The binder, a nanobody, covers a largely helical surface on the BACK domain of human BTB/POZ domain-containing protein 17, where aromatic and aliphatic side chains lie beside charged ones.

Target sequence: AVGWYHYAVGTGDEALRESCLQFLAWNLSAVAASTEWGAVSPELLWQLLQRSDLVLQDELELFHALEAWLGRARPPPAVAERALRAIRYPMIPPAQLFQLQ

Starting nanobody: EVQLVESGGGLVQPGGSLRLSCAASGFTSSISAMGWFRQAPGQEREFVALIISDGSLADYSDSARGRFTISRDNAKNTVYLQMNSLKPEDTGVYFCAALGVRDSSRGRLSTYWGQGTQVTVSS

The predicted pose of the binder on its target:
Amino acid sequence: AVGWYHYAVGTGDEALRESCLQFLAWNLSAVAASTEWGAVSPELLWQLLQRSDLVLQDELELFHALEAWLGRARPPPAVAERALRAIRYPMIPPAQLFQLQ
Amino acid sequence: EVQLVESGGGLVQPGGSLRLSCAASGFTSSISAMGWFRQAPGQEREFVALIISDGSLADYSDSARGRFTISRDNAKNTVYLQMNSLKPEDTGVYFCAALGVRDSSRGRLSTYWGQGTQVTVSS
Repeated sequence: AVGWYHYAVGTGDEALRESCLQFLAWNLSAVAASTEWGAVSPELLWQLLQRSDLVLQDELELFHALEAWLGRARPPPAVAERALRAIRYPMIPPAQLFQLQ
Repeated sequence: EVQLVESGGGLVQPGGSLRLSCAASGFTSSISAMGWFRQAPGQEREFVALIISDGSLADYSDSARGRFTISRDNAKNTVYLQMNSLKPEDTGVYFCAALGVRDSSRGRLSTYWGQGTQVTVSS
């Protein structure tokens, strides 16, 4: 679906683009764990983070997905900072947020 | 190299006040959150307070709420913990933590810890 999203953007196929976004939003846990996750563009990530229909267990899961993306895609710091601002930090237990273990 | 340097610890009587500081260096402007944790002898490190990098939100443990105030000087990448009405149970080593992205690592998110500053509340 990540590949099909980028294809749809390149060709201007809005119906395919929205279908890919919906699939990604509804399957976020699986996609974030897959080898495709690092290929997600910053624009695709931003579109996903704005959606109200993301299927997640909790905000910690979203934080972990974002952390994995940062490690794989290695975006410029300004892009990383913008993405991290989407996290609702009060919904994450502080010890887990700061990786205290 | 990322460094967090705590200061401001010391010995104080019950009911007293201390102000802890934590200066972060080696980061770009990409620190997402900073916070304070503490560890008493024989105990696990526990959450005290955190502040989000844009300054919009601060949060506290139940034991800190109402007595401690976390604040941040964004220009200096420094976070402060004002501790009032100190009690003997507040005794411990206070550690600064930062969650951030380092420019040289091109977006890698990491957690960094200071070495700690001792706070002792005793009569």

All structures and binding effects described here come from computational prediction, not from experiments. Residues are numbered sequentially along each chain, not by an antibody scheme. Each mutant is made from the parent sequence, meaning the best design so far.

Problem: Are S29Y, S32M and L99H tolerated together without loss of affinity?

Solution: No, predicted affinity drops. In the parent sequence, Ser29 and Ser32 of CDR1 only graze the target, while Leu99 of CDR3 rests against target Phe63, Leu97 and Phe98. Polar histidine may suit that greasy patch poorly, but the mutant has no reliable pose and no replacement is isolated.

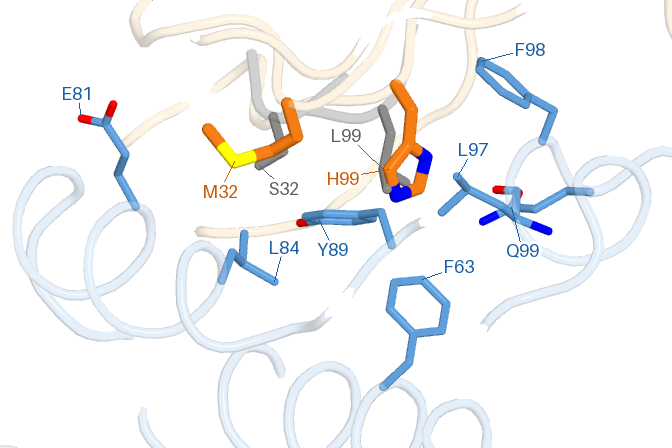
L99H and S32M near target Phe63, Tyr89 and Phe98, with old side chains gray, new ones orange and target residues blue. These views use one predicted model apiece and draw its polar contacts as dashes; the discussion ignores those that don't recur across predictions.

Problem: Would swapping the parent sequence for the T111P mutant improve binding?

Solution: No, it is a predicted setback. Thr111 in CDR3 touches target Phe98 and hydrogen-bonds to its backbone. Proline cannot donate a hydrogen bond, which may matter in this background, where the binder's placement becomes uncertain.

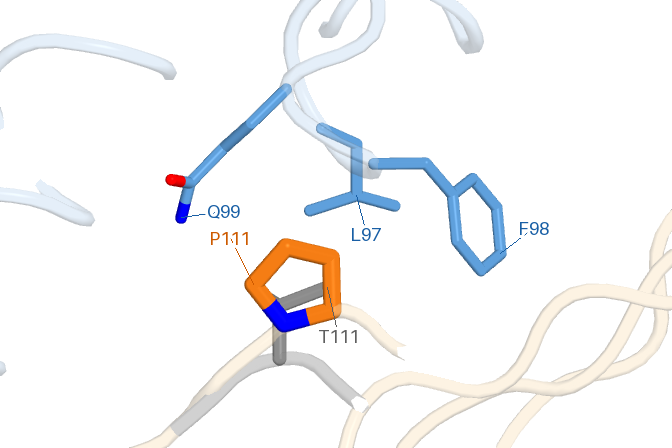
T111P beside target Leu97, Phe98 and Gln99.

Problem: Is combining S29Y, A33F, I52L and L99M expected to enhance or reduce affinity?

Solution: It is expected to reduce it. Binder Ala33 and Leu99 originally meet target Phe98, and binder Ile52 meets target Tyr89. Reshaping several neighbors of these rings may spoil the fit, though no dependable pose shows how.

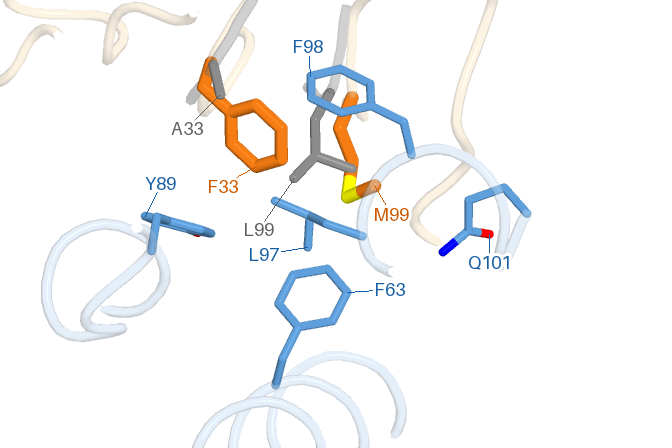
L99M and A33F near target Phe63, Tyr89 and Phe98.

Problem: Is it fair to say that the R102I mutant outperforms the parent sequence?

Solution: No, predicted binding is on par, and the replacement is not kept. Neither side chain at this CDR3 position contacts the target steadily, and small gains and losses elsewhere appear to cancel.

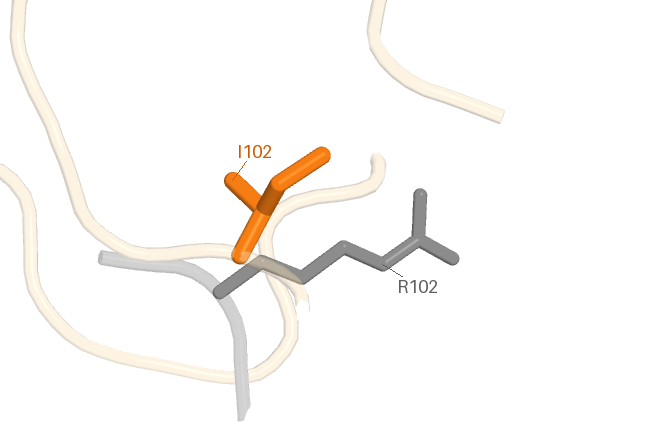
R102I, with no target residue close enough to draw.

Problem: What happens to affinity when S32I, I52V, G100A and T111P are introduced?

Solution: Predicted affinity rises, and this mutant becomes the parent sequence. The nanobody shifts. In CDR1, Ile32 lies against target Arg85 and Tyr89, offering nonpolar surface that serine lacks. Binder Val52 retains the contact with target Tyr89, binder Ala100 makes no steady contact, and binder Ser53 gains a hydrogen bond to target Arg85. Binder Pro111 gives up threonine's hydrogen bond but rests on target Phe98 and Gln99. Since T111P alone is unfavorable, its effect seems to depend on context, and no single replacement can take the credit.

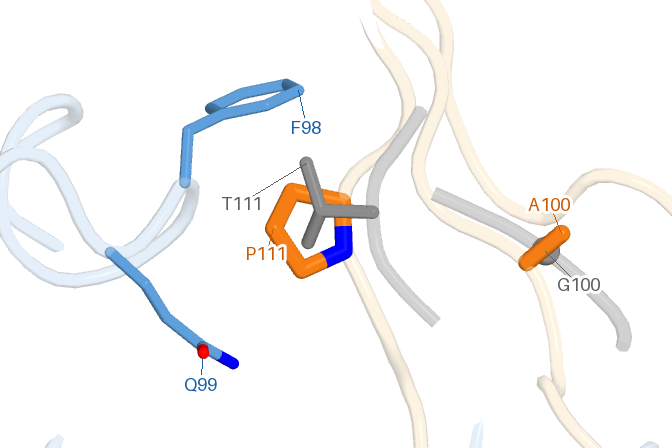
T111P and G100A near target Phe98 and Gln99, with the old binder laid onto the new pose.

Problem: Is I32N tolerated without loss of affinity?

Solution: No, the predicted loss is large. Binder Ile32 leans on target Arg85 and Tyr89, whereas the asparagine mutant finds no convincing pose. The two side chains are similar in size, so nonpolar character probably matters here.

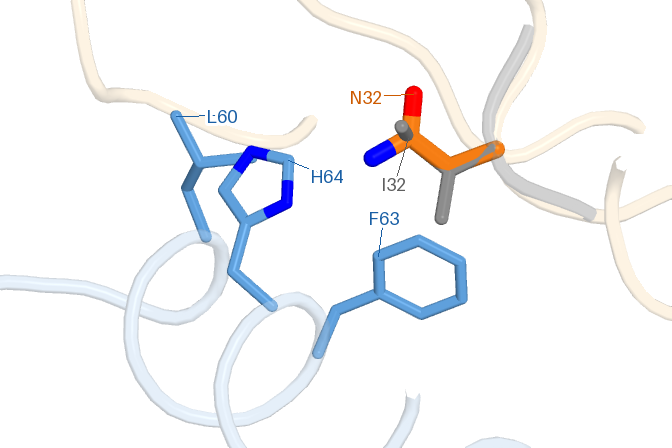
I32N with target Leu60, Phe63 and His64, the old binder superimposed on the new pose.

Problem: Would adopting the S105D mutant improve binding?

Solution: Yes, a slight improvement is predicted, and it becomes the parent sequence. Ser105 in CDR3 brushes target Arg74, while aspartate has no steady partner. The contacts do not explain the gain.

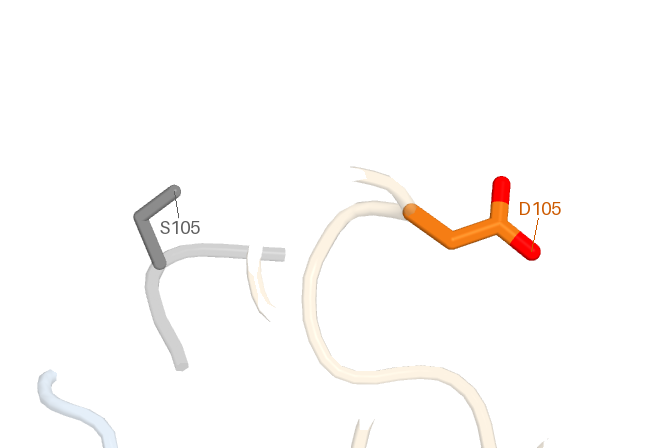
S105D, with the old binder laid onto the new pose and no target residue near enough to draw.

Problem: Should I32D, L57F, V101L and G107R together enhance or reduce affinity?

Solution: They are expected to reduce it sharply. The parent's Ile32 meets target Arg85 and Tyr89, its Leu57 meets target Pro90, and the two CDR3 positions hardly touch. The mutant cannot be placed reliably. Losing isoleucine is a plausible cause, given I32N, but the other replacements may contribute.

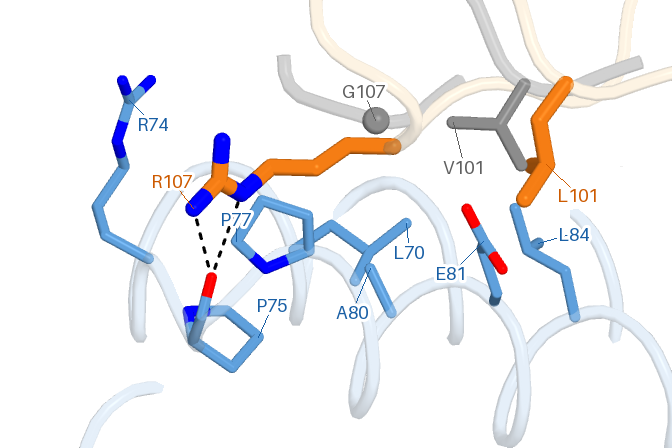
G107R and V101L near target Leu70, Arg74 and Leu84.

Problem: Does the A33L mutant outperform the parent sequence?

Solution: No, it is predicted to underperform. Ala33 in CDR1 has no steady contact in the current pose. Leucine reaches target Tyr89 and Phe98, but binder Leu50 loses both, suggesting that the larger side chain displaces a useful neighbor.

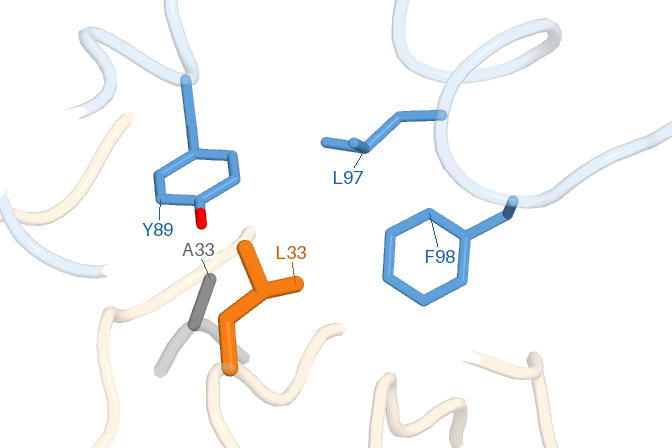
A33L beside target Tyr89, Leu97 and Phe98.

Problem: What happens to affinity with I32E, L50W, L99F and R108Y?

Solution: Computed affinity falls steeply, and no trustworthy pose remains. Binder Leu50 and Leu99 both adjoin target Phe98 in the parent sequence, so bulky rings may crowd it. Glutamate also puts a charge where binder Ile32 meets target Tyr89. These effects cannot be separated.

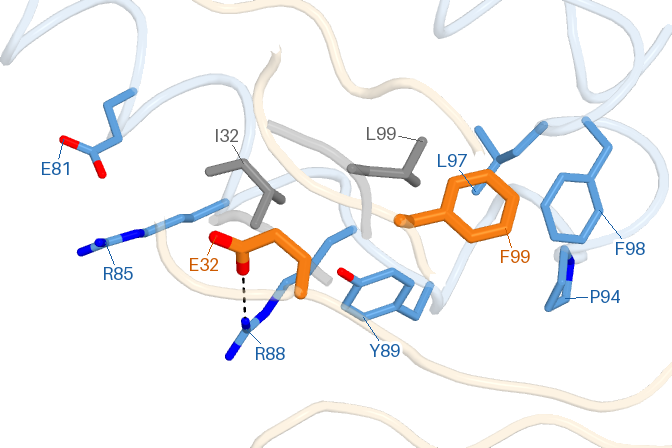
I32E and L99F near target Arg85, Tyr89, Leu97 and Phe98.

Problem: Are L57F, G107R, L109F and P111A tolerated together?

Solution: No, modelled affinity declines. Binder Phe57 adds target Tyr89 to its contacts, binder Phe109 reaches target Glu67 and Leu70, and binder Ala111 forms a backbone hydrogen bond to target Gln99. However, binder Arg107 sits near the like-charged target Arg74, and in the shifted pose binder Ile32 and Ser53 lose their hold on target Arg85. These costs may outweigh the new contacts.

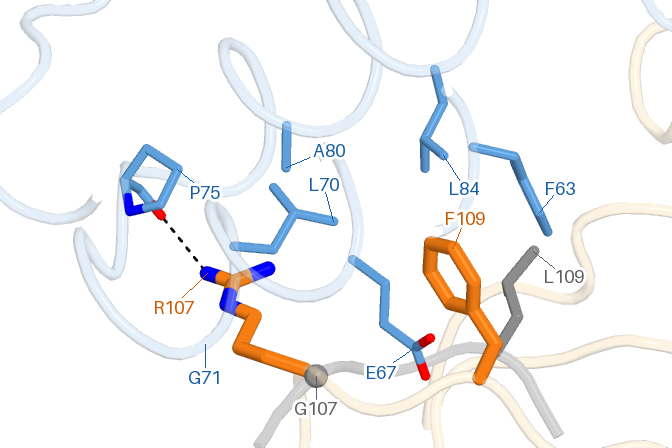
L109F and G107R near target Phe63, Glu67 and Leu70, with the old binder overlaid on the new pose.

Problem: Would switching to the V52F, A97I and L99I mutant improve binding?

Solution: No, it is a large predicted setback. Val52 in CDR2 normally meets target Tyr89 and Pro90, while Ala97 and Leu99 in CDR3 meet target Phe98. Extra bulk and altered branching may not fit there, although the mutant's pose is too uncertain to tell.

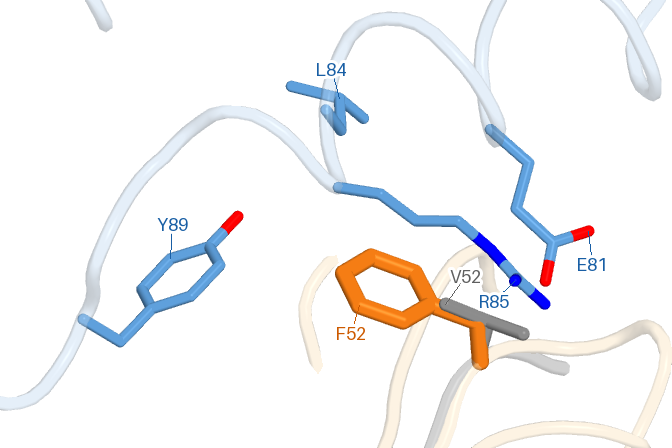
V52F near target Leu84, Arg85 and Tyr89, with the old binder laid onto the new pose.

Problem: Is G107W expected to enhance or reduce affinity?

Solution: It is expected to do neither, so glycine stays. Gly107 in CDR3 only skims the target, whereas tryptophan spreads over target Leu70, Gly71, Arg74, Pro75 and Ala80. This edge apparently has room for a ring, but more contact brings no clear benefit.

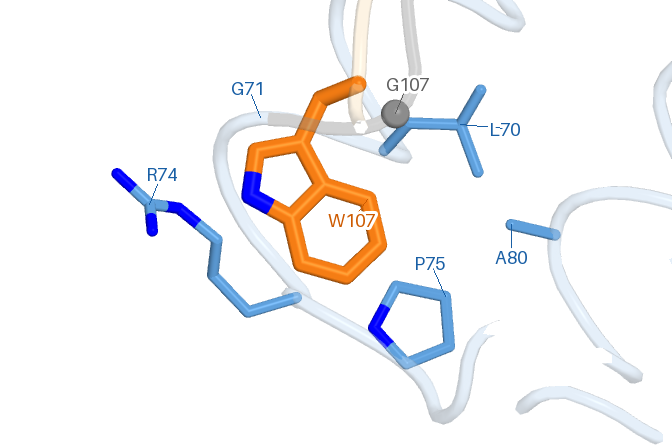
G107W with target Leu70, Gly71, Arg74, Pro75 and Ala80.

Problem: Is it fair to say that the L57I, V101L and D105S mutant outperforms the parent sequence?

Solution: No, predicted binding is about equal, and the parent sequence stands. Binder Ile57 keeps the contact with target Pro90, and binder Leu101 settles against target Leu84, which valine scarcely reaches. Binder Ser105 has no steady partner. Binder Leu50 and Leu109 lose target Tyr89, perhaps offsetting the gains.

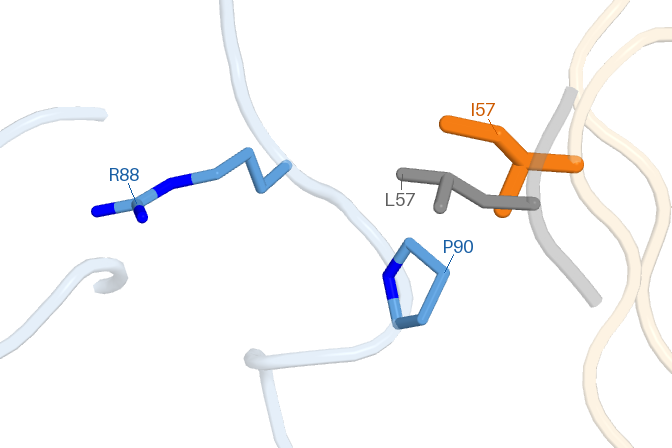
L57I beside target Arg88 and Pro90.

Problem: What happens to affinity when S30P, S53Y, L57D and P111M are introduced?

Solution: Predicted affinity falls a long way, with no credible pose. Binder Ser30 and Ser53 originally hydrogen-bond to target Glu81 and Arg85, respectively. The mutant removes both serines, charges the position facing target Pro90 and replaces the proline beside target Phe98. Any of these could contribute.

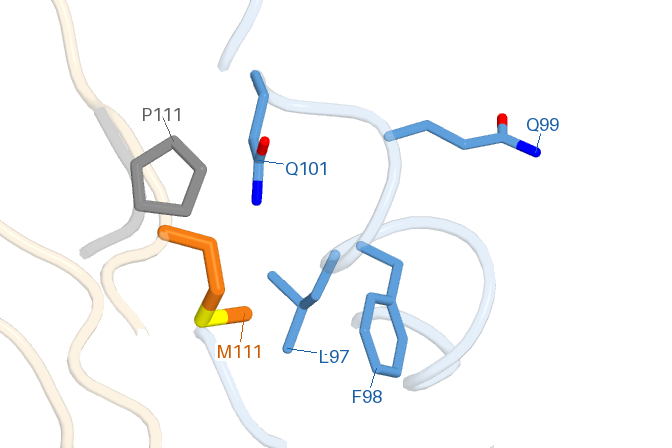
P111M near target Leu97, Phe98 and Gln99.

Problem: Is A97W tolerated without loss of affinity?

Solution: No, computed binding is far weaker. Ala97, at the base of CDR3, already touches target Phe98 with just a methyl group. Tryptophan probably has no room, consistent with the lack of a settled pose.

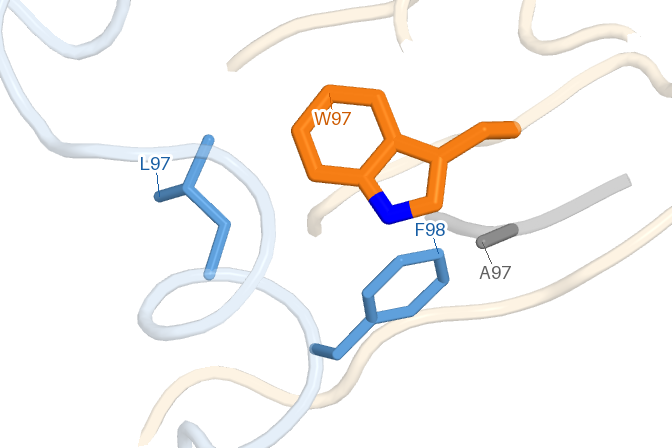
A97W beside target Leu97 and Phe98.

Problem: Would swapping the parent sequence for the A58T, V101L and D105S mutant improve binding?

Solution: Yes, an improvement is predicted, and all three replacements are kept. The longer binder Leu101 reaches target Leu84, and the backbone of binder Ser105 hydrogen-bonds to target Arg74. New backbone hydrogen bonds also link binder Ser30 to target Glu81, and binder Leu109 to target Glu67 and Gln99. V101L and D105S give no gain alongside L57I, so binder position 57 or 58 seems to matter. Yet Thr58 in CDR2, like alanine, only grazes target Pro90, so its contacts do not explain the difference.

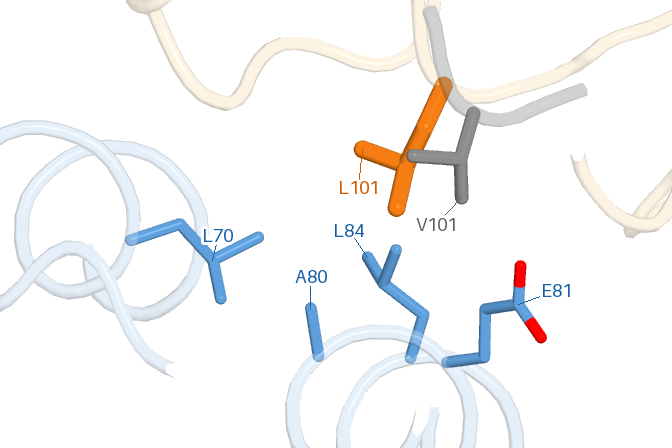
V101L near target Leu70, Ala80, Glu81 and Leu84.

This last mutant is the best design overall. It carries S32I, I52V, A58T, G100A, V101L and T111P, with position 105 back to serine. It is predicted to bind far better than the starting nanobody, with moderate confidence in the modelled interface.

Final sequence: EVQLVESGGGLVQPGGSLRLSCAASGFTSSIIAMGWFRQAPGQEREFVALIVSDGSLTDYSDSARGRFTISRDNAKNTVYLQMNSLKPEDTGVYFCAALALRDSSRGRLSPYWGQGTQVTVSS

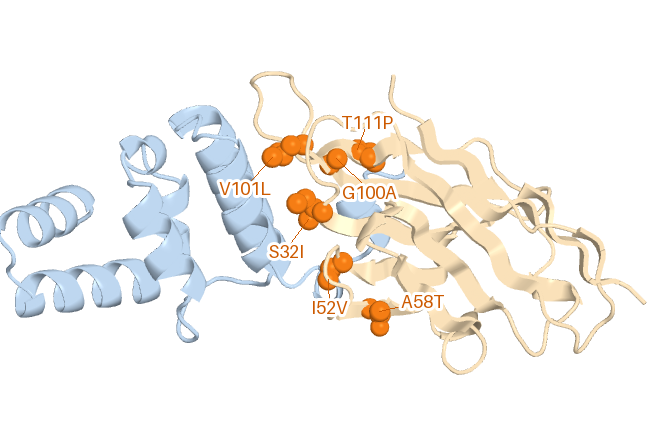
The whole final complex, with the target pale blue, the binder pale orange and side chains that differ from the start as orange spheres.

The predictions favor closely fitted nonpolar side chains around target Leu84, Tyr89 and Phe98. On the binder, Ile32, Leu50, Val52 and Leu109 cover the tyrosine, and Leu101 adds contact with the leucine. The binder's small Ala97, together with Leu99, Pro111 and framework Phe37 and Trp113, surrounds the phenylalanine, although the proline is favored only in combination with other replacements. Binder Leu57 supplies an aliphatic contact to target Pro90, while binder Ser30 and Ser53 offer small hydrogen-bonding groups to target Glu81 and Arg85.

The predictions disfavor polar or acidic replacements for binder Ile32 and added bulk at binder positions 33 and 97. Less certainly, they argue against replacing binder Leu99 or adding a positive charge beside target Arg74. Above all, they favor preserving the fit around the target's Tyr89 and Phe98 over simply adding contacts.